Interface mutations in a nanobody against Sjögren's syndrome/scleroderma autoantigen 1

This site asks a binder to cover a flexible, methionine-rich hydrophobic surface while accommodating the charged side chains around it. It is formed by helical and loop residues of Sjögren's syndrome/scleroderma autoantigen 1 from the TACK group. All structures and outcomes here are computed, and none has been checked by experiment.

Target sequence: MRIFVSREKDEAIRMKRMVDLLRSGATMLADVCPICNSPLFKLKSGEIFCPGCEKRVIFVKEGEDITKITQIQAISELTSTASQKIMELTNMAKFESDLDRLYEIGRCVLTWLEIFERVRKMQA

Starting nanobody: QVQLQESGGGLVQPGGSLRLSCAASGSTSNIQAMGWYRQVPGKERELVATIFRGDYPAFADSARGRFTISRGNAKNTVYLQMNNLKPEDTAVYYCWSVESGGGIEETWGQGTQVTVSS

Numbering is sequential along each chain, and residues belong to the binder unless marked as the target's. In the starting model, CDR2 covers target M15, M18, V19, L22 and M28, while R64 and E106 form salt bridges with target E11 and R23, respectively. Each mutant is made from and compared with the current lead, initially the starting nanobody.

(1) Y56->W replaces a CDR2 tyrosine that hydrogen-bonds to target R14 and rests on target M18 and P39. The prediction is about level, and the mutation is not kept. Tryptophan loses the hydrogen bond but adds target M28, so the two effects may cancel.

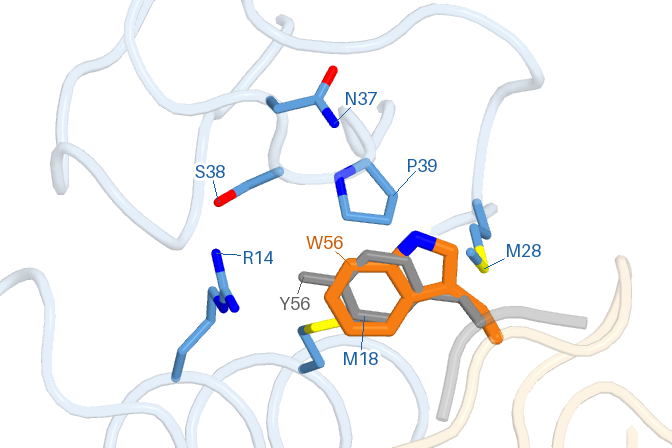
Y56->W, with the old side chain gray, the new one orange, and target residues including R14, M18, M28 and P39 blue. Each close-up shows one of several predicted models, with close polar atoms joined by dashes; some don't hold up in repeat predictions, and the text doesn't count them.

(2) F52->M removes the CDR2 ring that contacts target M15, M18, V19, L22 and M28. The mutant comes out far behind in the prediction. It cannot be placed reliably on the target, suggesting that a flexible chain substitutes poorly for the broad, rigid ring.

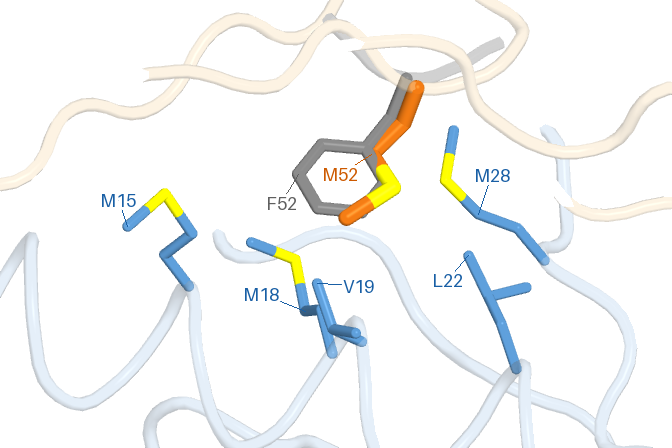
F52->M with target M15, M18, V19, L22 and M28.

(3) F52->W/A58->Q/F59->Q/E106->K alters that ring, an alanine against target M15, a residue whose backbone bonds to target E11, and the partner of target R23. By the score it is far inferior. No dependable complex emerges. Crowding and charge repulsion are both plausible, but cannot be separated.

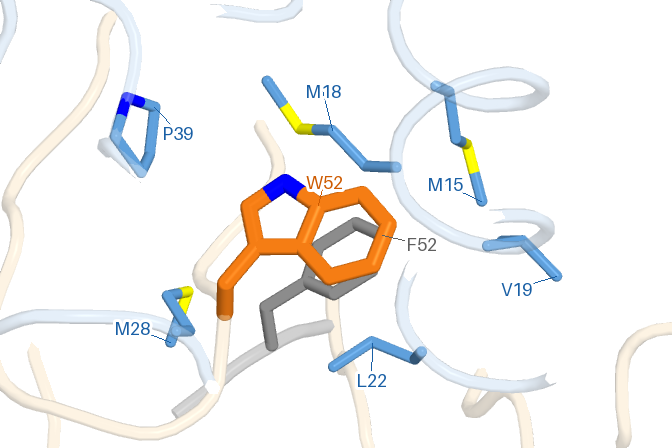
F52->W with target M15, M18, V19, L22, M28 and P39.

(4) I104->V shortens a CDR3 residue with no persistent target contact. This mutant comes out ahead in the prediction and becomes the current lead. Valine lies against target R23, perhaps because the smaller side chain settles more easily beside the arginine's aliphatic stem.

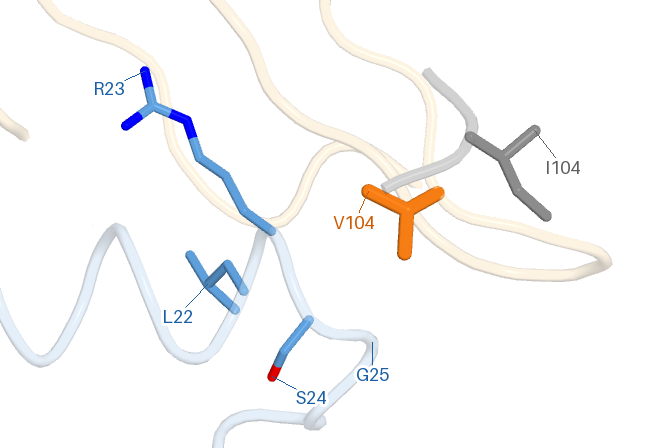
I104->V with target L22, R23, S24 and G25.

(5) R53->P/V98->I changes a CDR2 arginine that grazes target M28 and a CDR3 valine against target L22. The pair is superior by the score and is carried forward. Proline sits on target M28, and isoleucine reaches target R23 as well as L22. Either gain in nonpolar contact could be responsible.

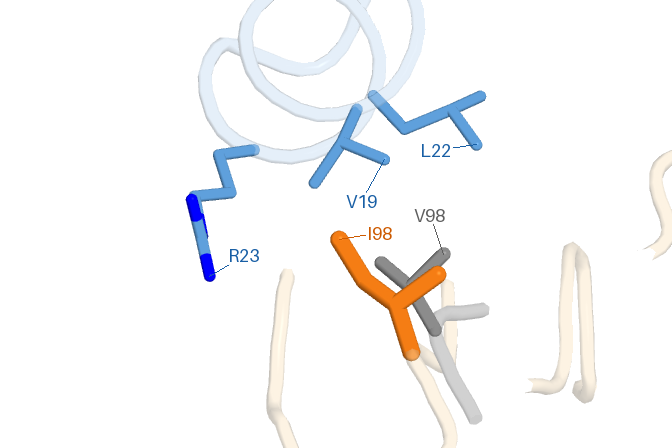
V98->I with target V19, L22 and R23.

(6) Q32->I/A58->H replaces the CDR1 contact with target L22 and the alanine facing target M15. The prediction puts it far behind the current lead. Its binding geometry is uncertain. Histidine may be too large for the alanine's space, although the CDR1 mutation could also be at fault.

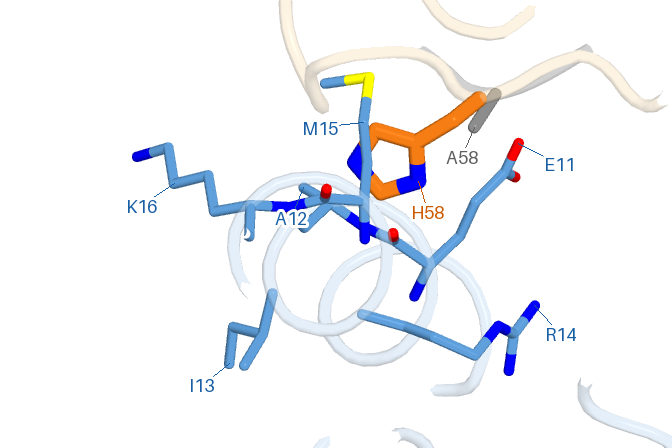
A58->H, laid onto the earlier design's pose, with target E11 through K16.

(7) G54->R/G101->T/G102->E/G103->S replaces one CDR2 glycine and three in CDR3, none in steady contact with the target. The mutant comes out ahead in the prediction, and all four mutations enter the current lead. R54 hydrogen-bonds to the backbone of target M28 and L29 and lies against target A30, while the other three still make no lasting contact. Arginine suits exposed loop carbonyls and is the likeliest contributor, but stiffening of CDR3 may also matter.

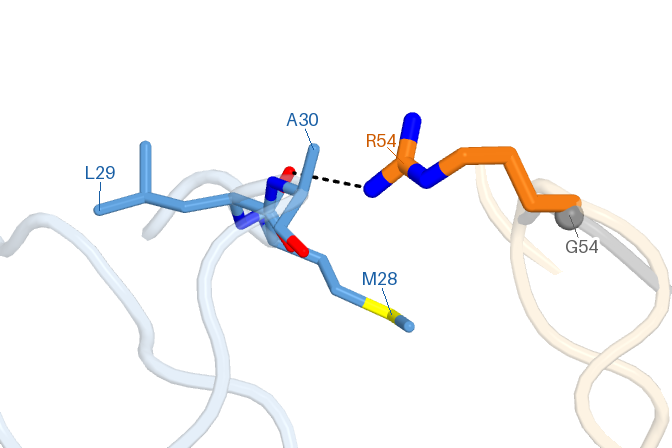
G54->R with target M28, L29 and A30.

(8) P53->A/R54->G/S100->L/E102->Y changes both residues contacting the target's M28 to A30 stretch, plus two CDR3 residues without stable contacts. It is inferior by the score. Alanine only brushes target M28, glycine loses the arginine's contacts, L100 skims target G25 and T27, and Y102 remains unengaged. A looser hold on the target loop probably explains the decline.

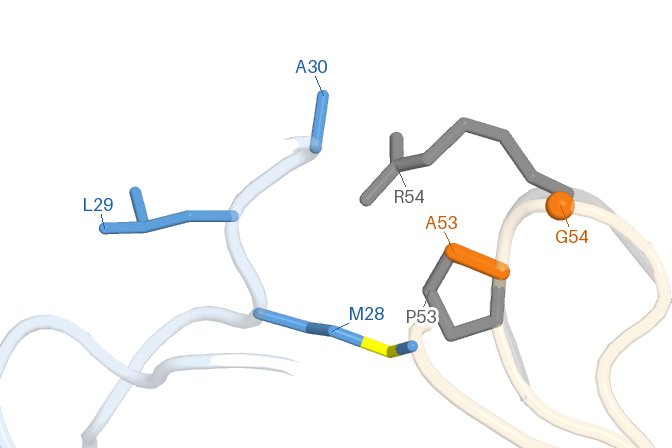
R54->G/P53->A with target M28, L29 and A30.

(9) T50->S/I98->F trims a residue against target M15 and enlarges one against target L22 and R23. In the prediction, this pair falls far behind. Both positions keep their partners, but Q32 leaves target L22 and the F59 backbone loses its bond to target E11. The larger ring or the missing methyl may shift the whole binder.

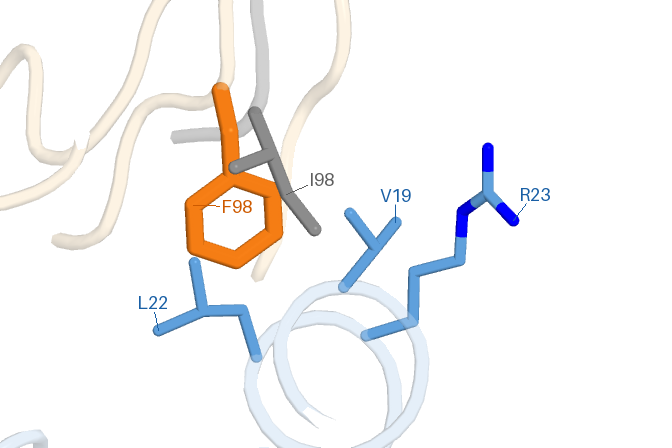
I98->F with target V19, L22 and R23.

(10) P53->A/E102->Y replaces the proline on target M28 and a glutamate with no regular partner. The mutant comes out behind in the prediction. Alanine scarcely reaches target M28, tyrosine adds no contact, and R54 loses its bond to the target M28 backbone. These two mutations from mutant 8 thus suffice for a setback, possibly because proline holds CDR2 in shape for R54.

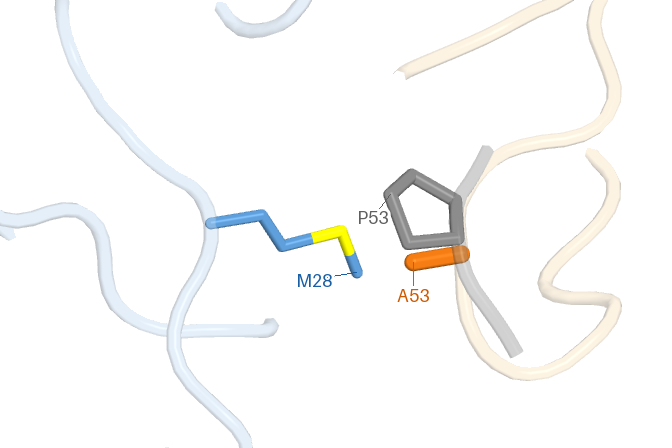
P53->A with target M28.

(11) Q32->P/F52->Y/R54->I/V104->S changes the CDR1 contact with target L22, the central ring, the loop-binding arginine and the valine on target R23. The result is far inferior by the score. P32 disengages, Y52 lacks target M15 and V19, and I54 meets target P39 in place of the arginine's partners. P53 and Y56 also lose target M28. S104 keeps target R23 and bonds to the backbone of target L22 and G25, apparently too little to offset the disrupted packing.

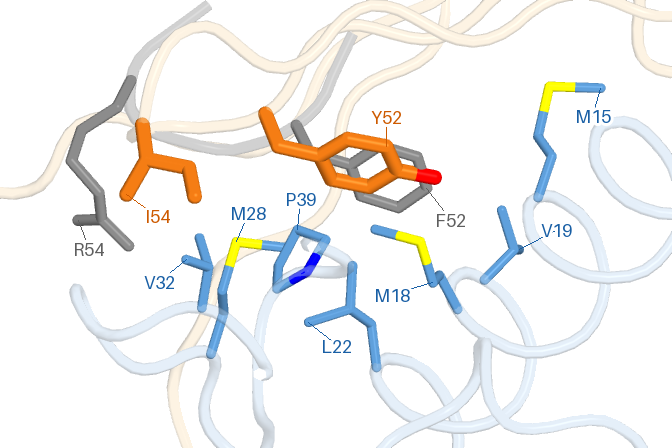
F52->Y/R54->I with target M15, M18, V19, L22, M28 and P39.

(12) P53->W/Y56->K replaces the proline on target M28 and the tyrosine that now covers target M18, M28 and P39. It finishes far behind in the prediction. Tryptophan finds no steady partner, lysine only grazes target E11, and R54 and F59 lose their hydrogen bonds to the target. New contacts, including a salt bridge from D55 to target R14, suggest a rearranged CDR2 that fails to recover the lost fit.

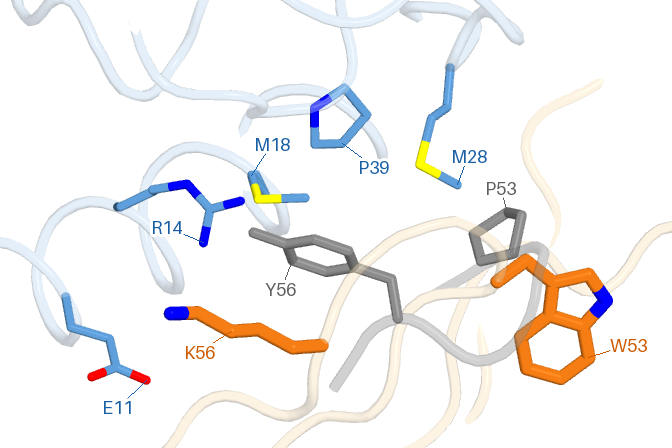
Y56->K/P53->W with target E11, R14, M18, M28 and P39.

(13) F52->M recurs in the current lead, where the ring still touches target M15, M18, V19, L22 and M28. By the score, the mutant is again far inferior. This time methionine can be placed, and it keeps every partner except target M15. This single mutation isolates the importance of phenylalanine, probably for its shape and its reach across the patch.

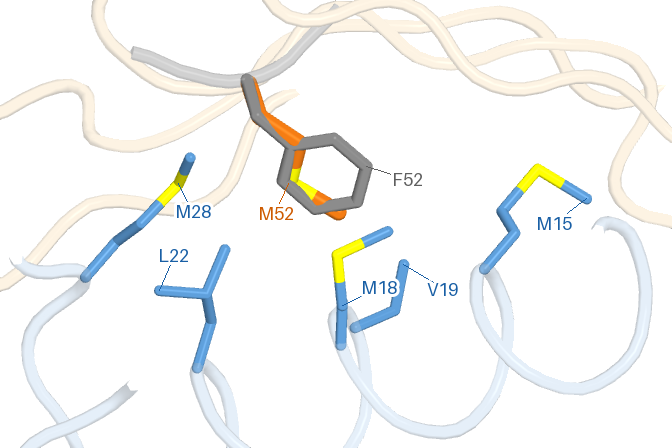
F52->M among target M15, M18, V19, L22 and M28.

(14) P53->W/A58->R enlarges two small residues that rest on target M28 and M15, respectively. The prediction leaves it far behind. Neither new side chain holds a contact, R54 loses its bond to target L29, and both the F59 hydrogen bond and R64 packing at target E11 disappear. Bulk at either position may push CDR2 out of register.

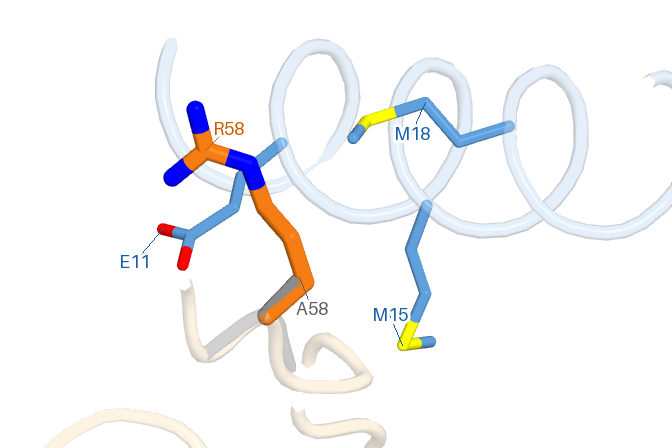
A58->R with target E11, M15 and M18.

(15) F52->I/P53->N/F59->M/I98->V alters the central ring and the contacts with target M28, E11, and L22 and R23. It proves far inferior by the score. I52 misses target M15 and V19, M59 loses the backbone bond, and V98 loses target R23. N53 still meets target M28, but R54 gives up its hydrogen bonds. The damage appears widespread and cannot be assigned to one mutation.

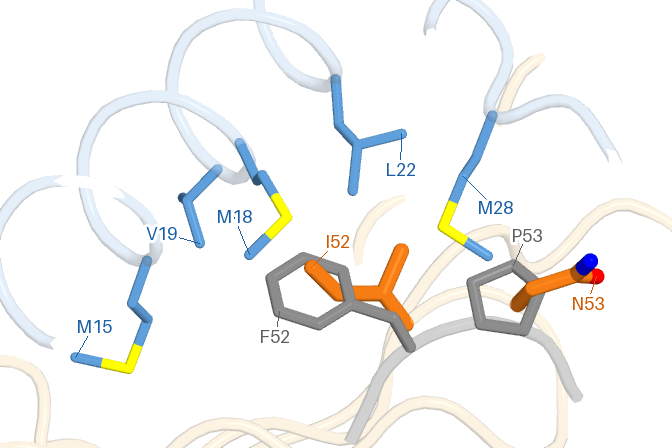
F52->I/P53->N with target M15, M18, V19, L22 and M28.

(16) P57->F replaces a CDR2 proline in marginal contact with target E11. The score is essentially unchanged, and the current lead stands. Phenylalanine is equally peripheral, which probably explains the tolerance. Elsewhere, A58 gains contact with target E11 while R54 loses its bond to target M28.

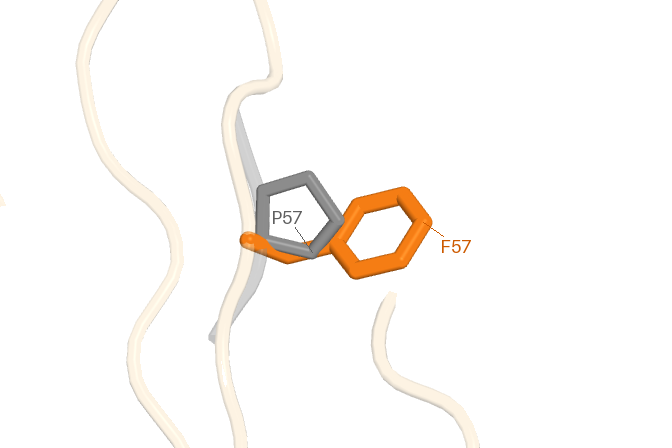
P57->F, with no target residue near enough to be drawn.

(17) F52->R/A58->R replaces the central ring and the alanine, both in contact with target M15. This mutant comes out far behind in the prediction. No reliable arrangement is found, consistent with the cost of burying long, charged side chains against a hydrophobic surface.

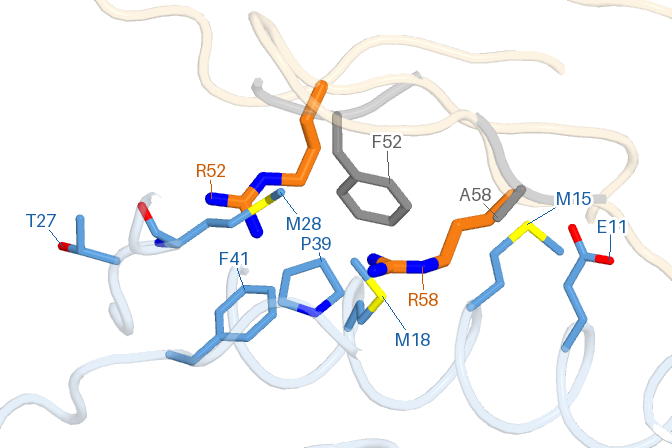
F52->R/A58->R, laid onto the earlier design's pose, with target residues including E11, M15, M18 and M28.

(18) F52->L/P53->A/F59->I/I98->V changes the central ring, the proline on target M28, the residue bonded to target E11, and the isoleucine on target L22 and R23. It is far inferior by the score. Leucine reaches target F41 but loses target M15 and V19, A53 and I59 make only glancing contacts, and V98 loses target R23. Gains elsewhere, including a bond from S100 to the target G25 backbone, apparently cannot replace the central packing.

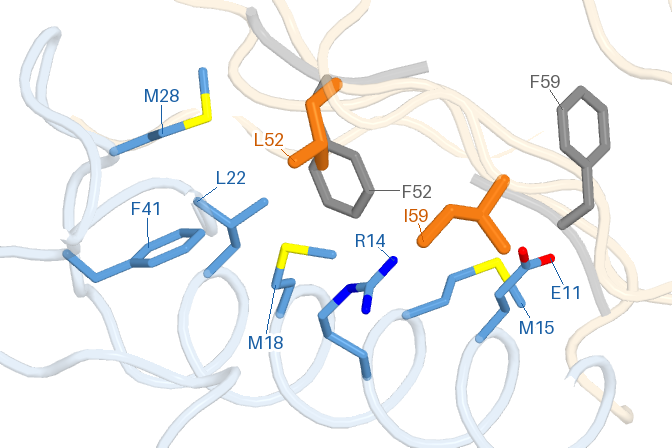
F52->L/F59->I with target residues including E11, M15, M18, L22, M28 and F41.

The best design is mutant 7, which carries R53->P/G54->R/V98->I/G101->T/G102->E/G103->S/I104->V. It comes out far ahead of the starting nanobody in the prediction, with a confidently modelled interface.

Final nanobody: QVQLQESGGGLVQPGGSLRLSCAASGSTSNIQAMGWYRQVPGKERELVATIFPRDYPAFADSARGRFTISRGNAKNTVYLQMNNLKPEDTAVYYCWSIESTESVEETWGQGTQVTVSS

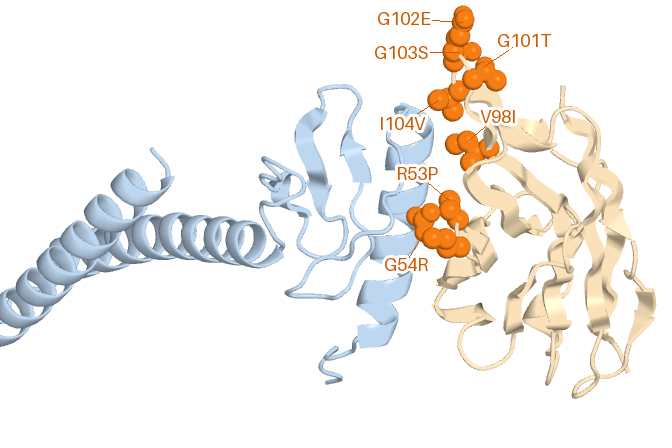
The final complex, with the target pale blue, the binder pale orange, and side chains that differ from the start as orange spheres.

The predictions favor phenylalanine at binder position 52, spanning the hydrophobic patch; every replacement that can be placed loses target M15. Around it, they favor compact residues at 53 and 58, namely proline and alanine, and an aromatic ring at 56. Arginine at 54 supplies hydrogen bonds to the target loop, while I98 and V104 provide modest aliphatic surfaces against target R23. The preferences at 53, 54, 58 and 98 rest on combined mutations and are less certain. The favored design also retains Y37 and E106 at target R23, and R64 and the F59 backbone at target E11. The predictions argue against replacing F52, adding bulk or charge to the compact CDR2 positions, or trading central hydrophobic packing for polar contacts at the rim.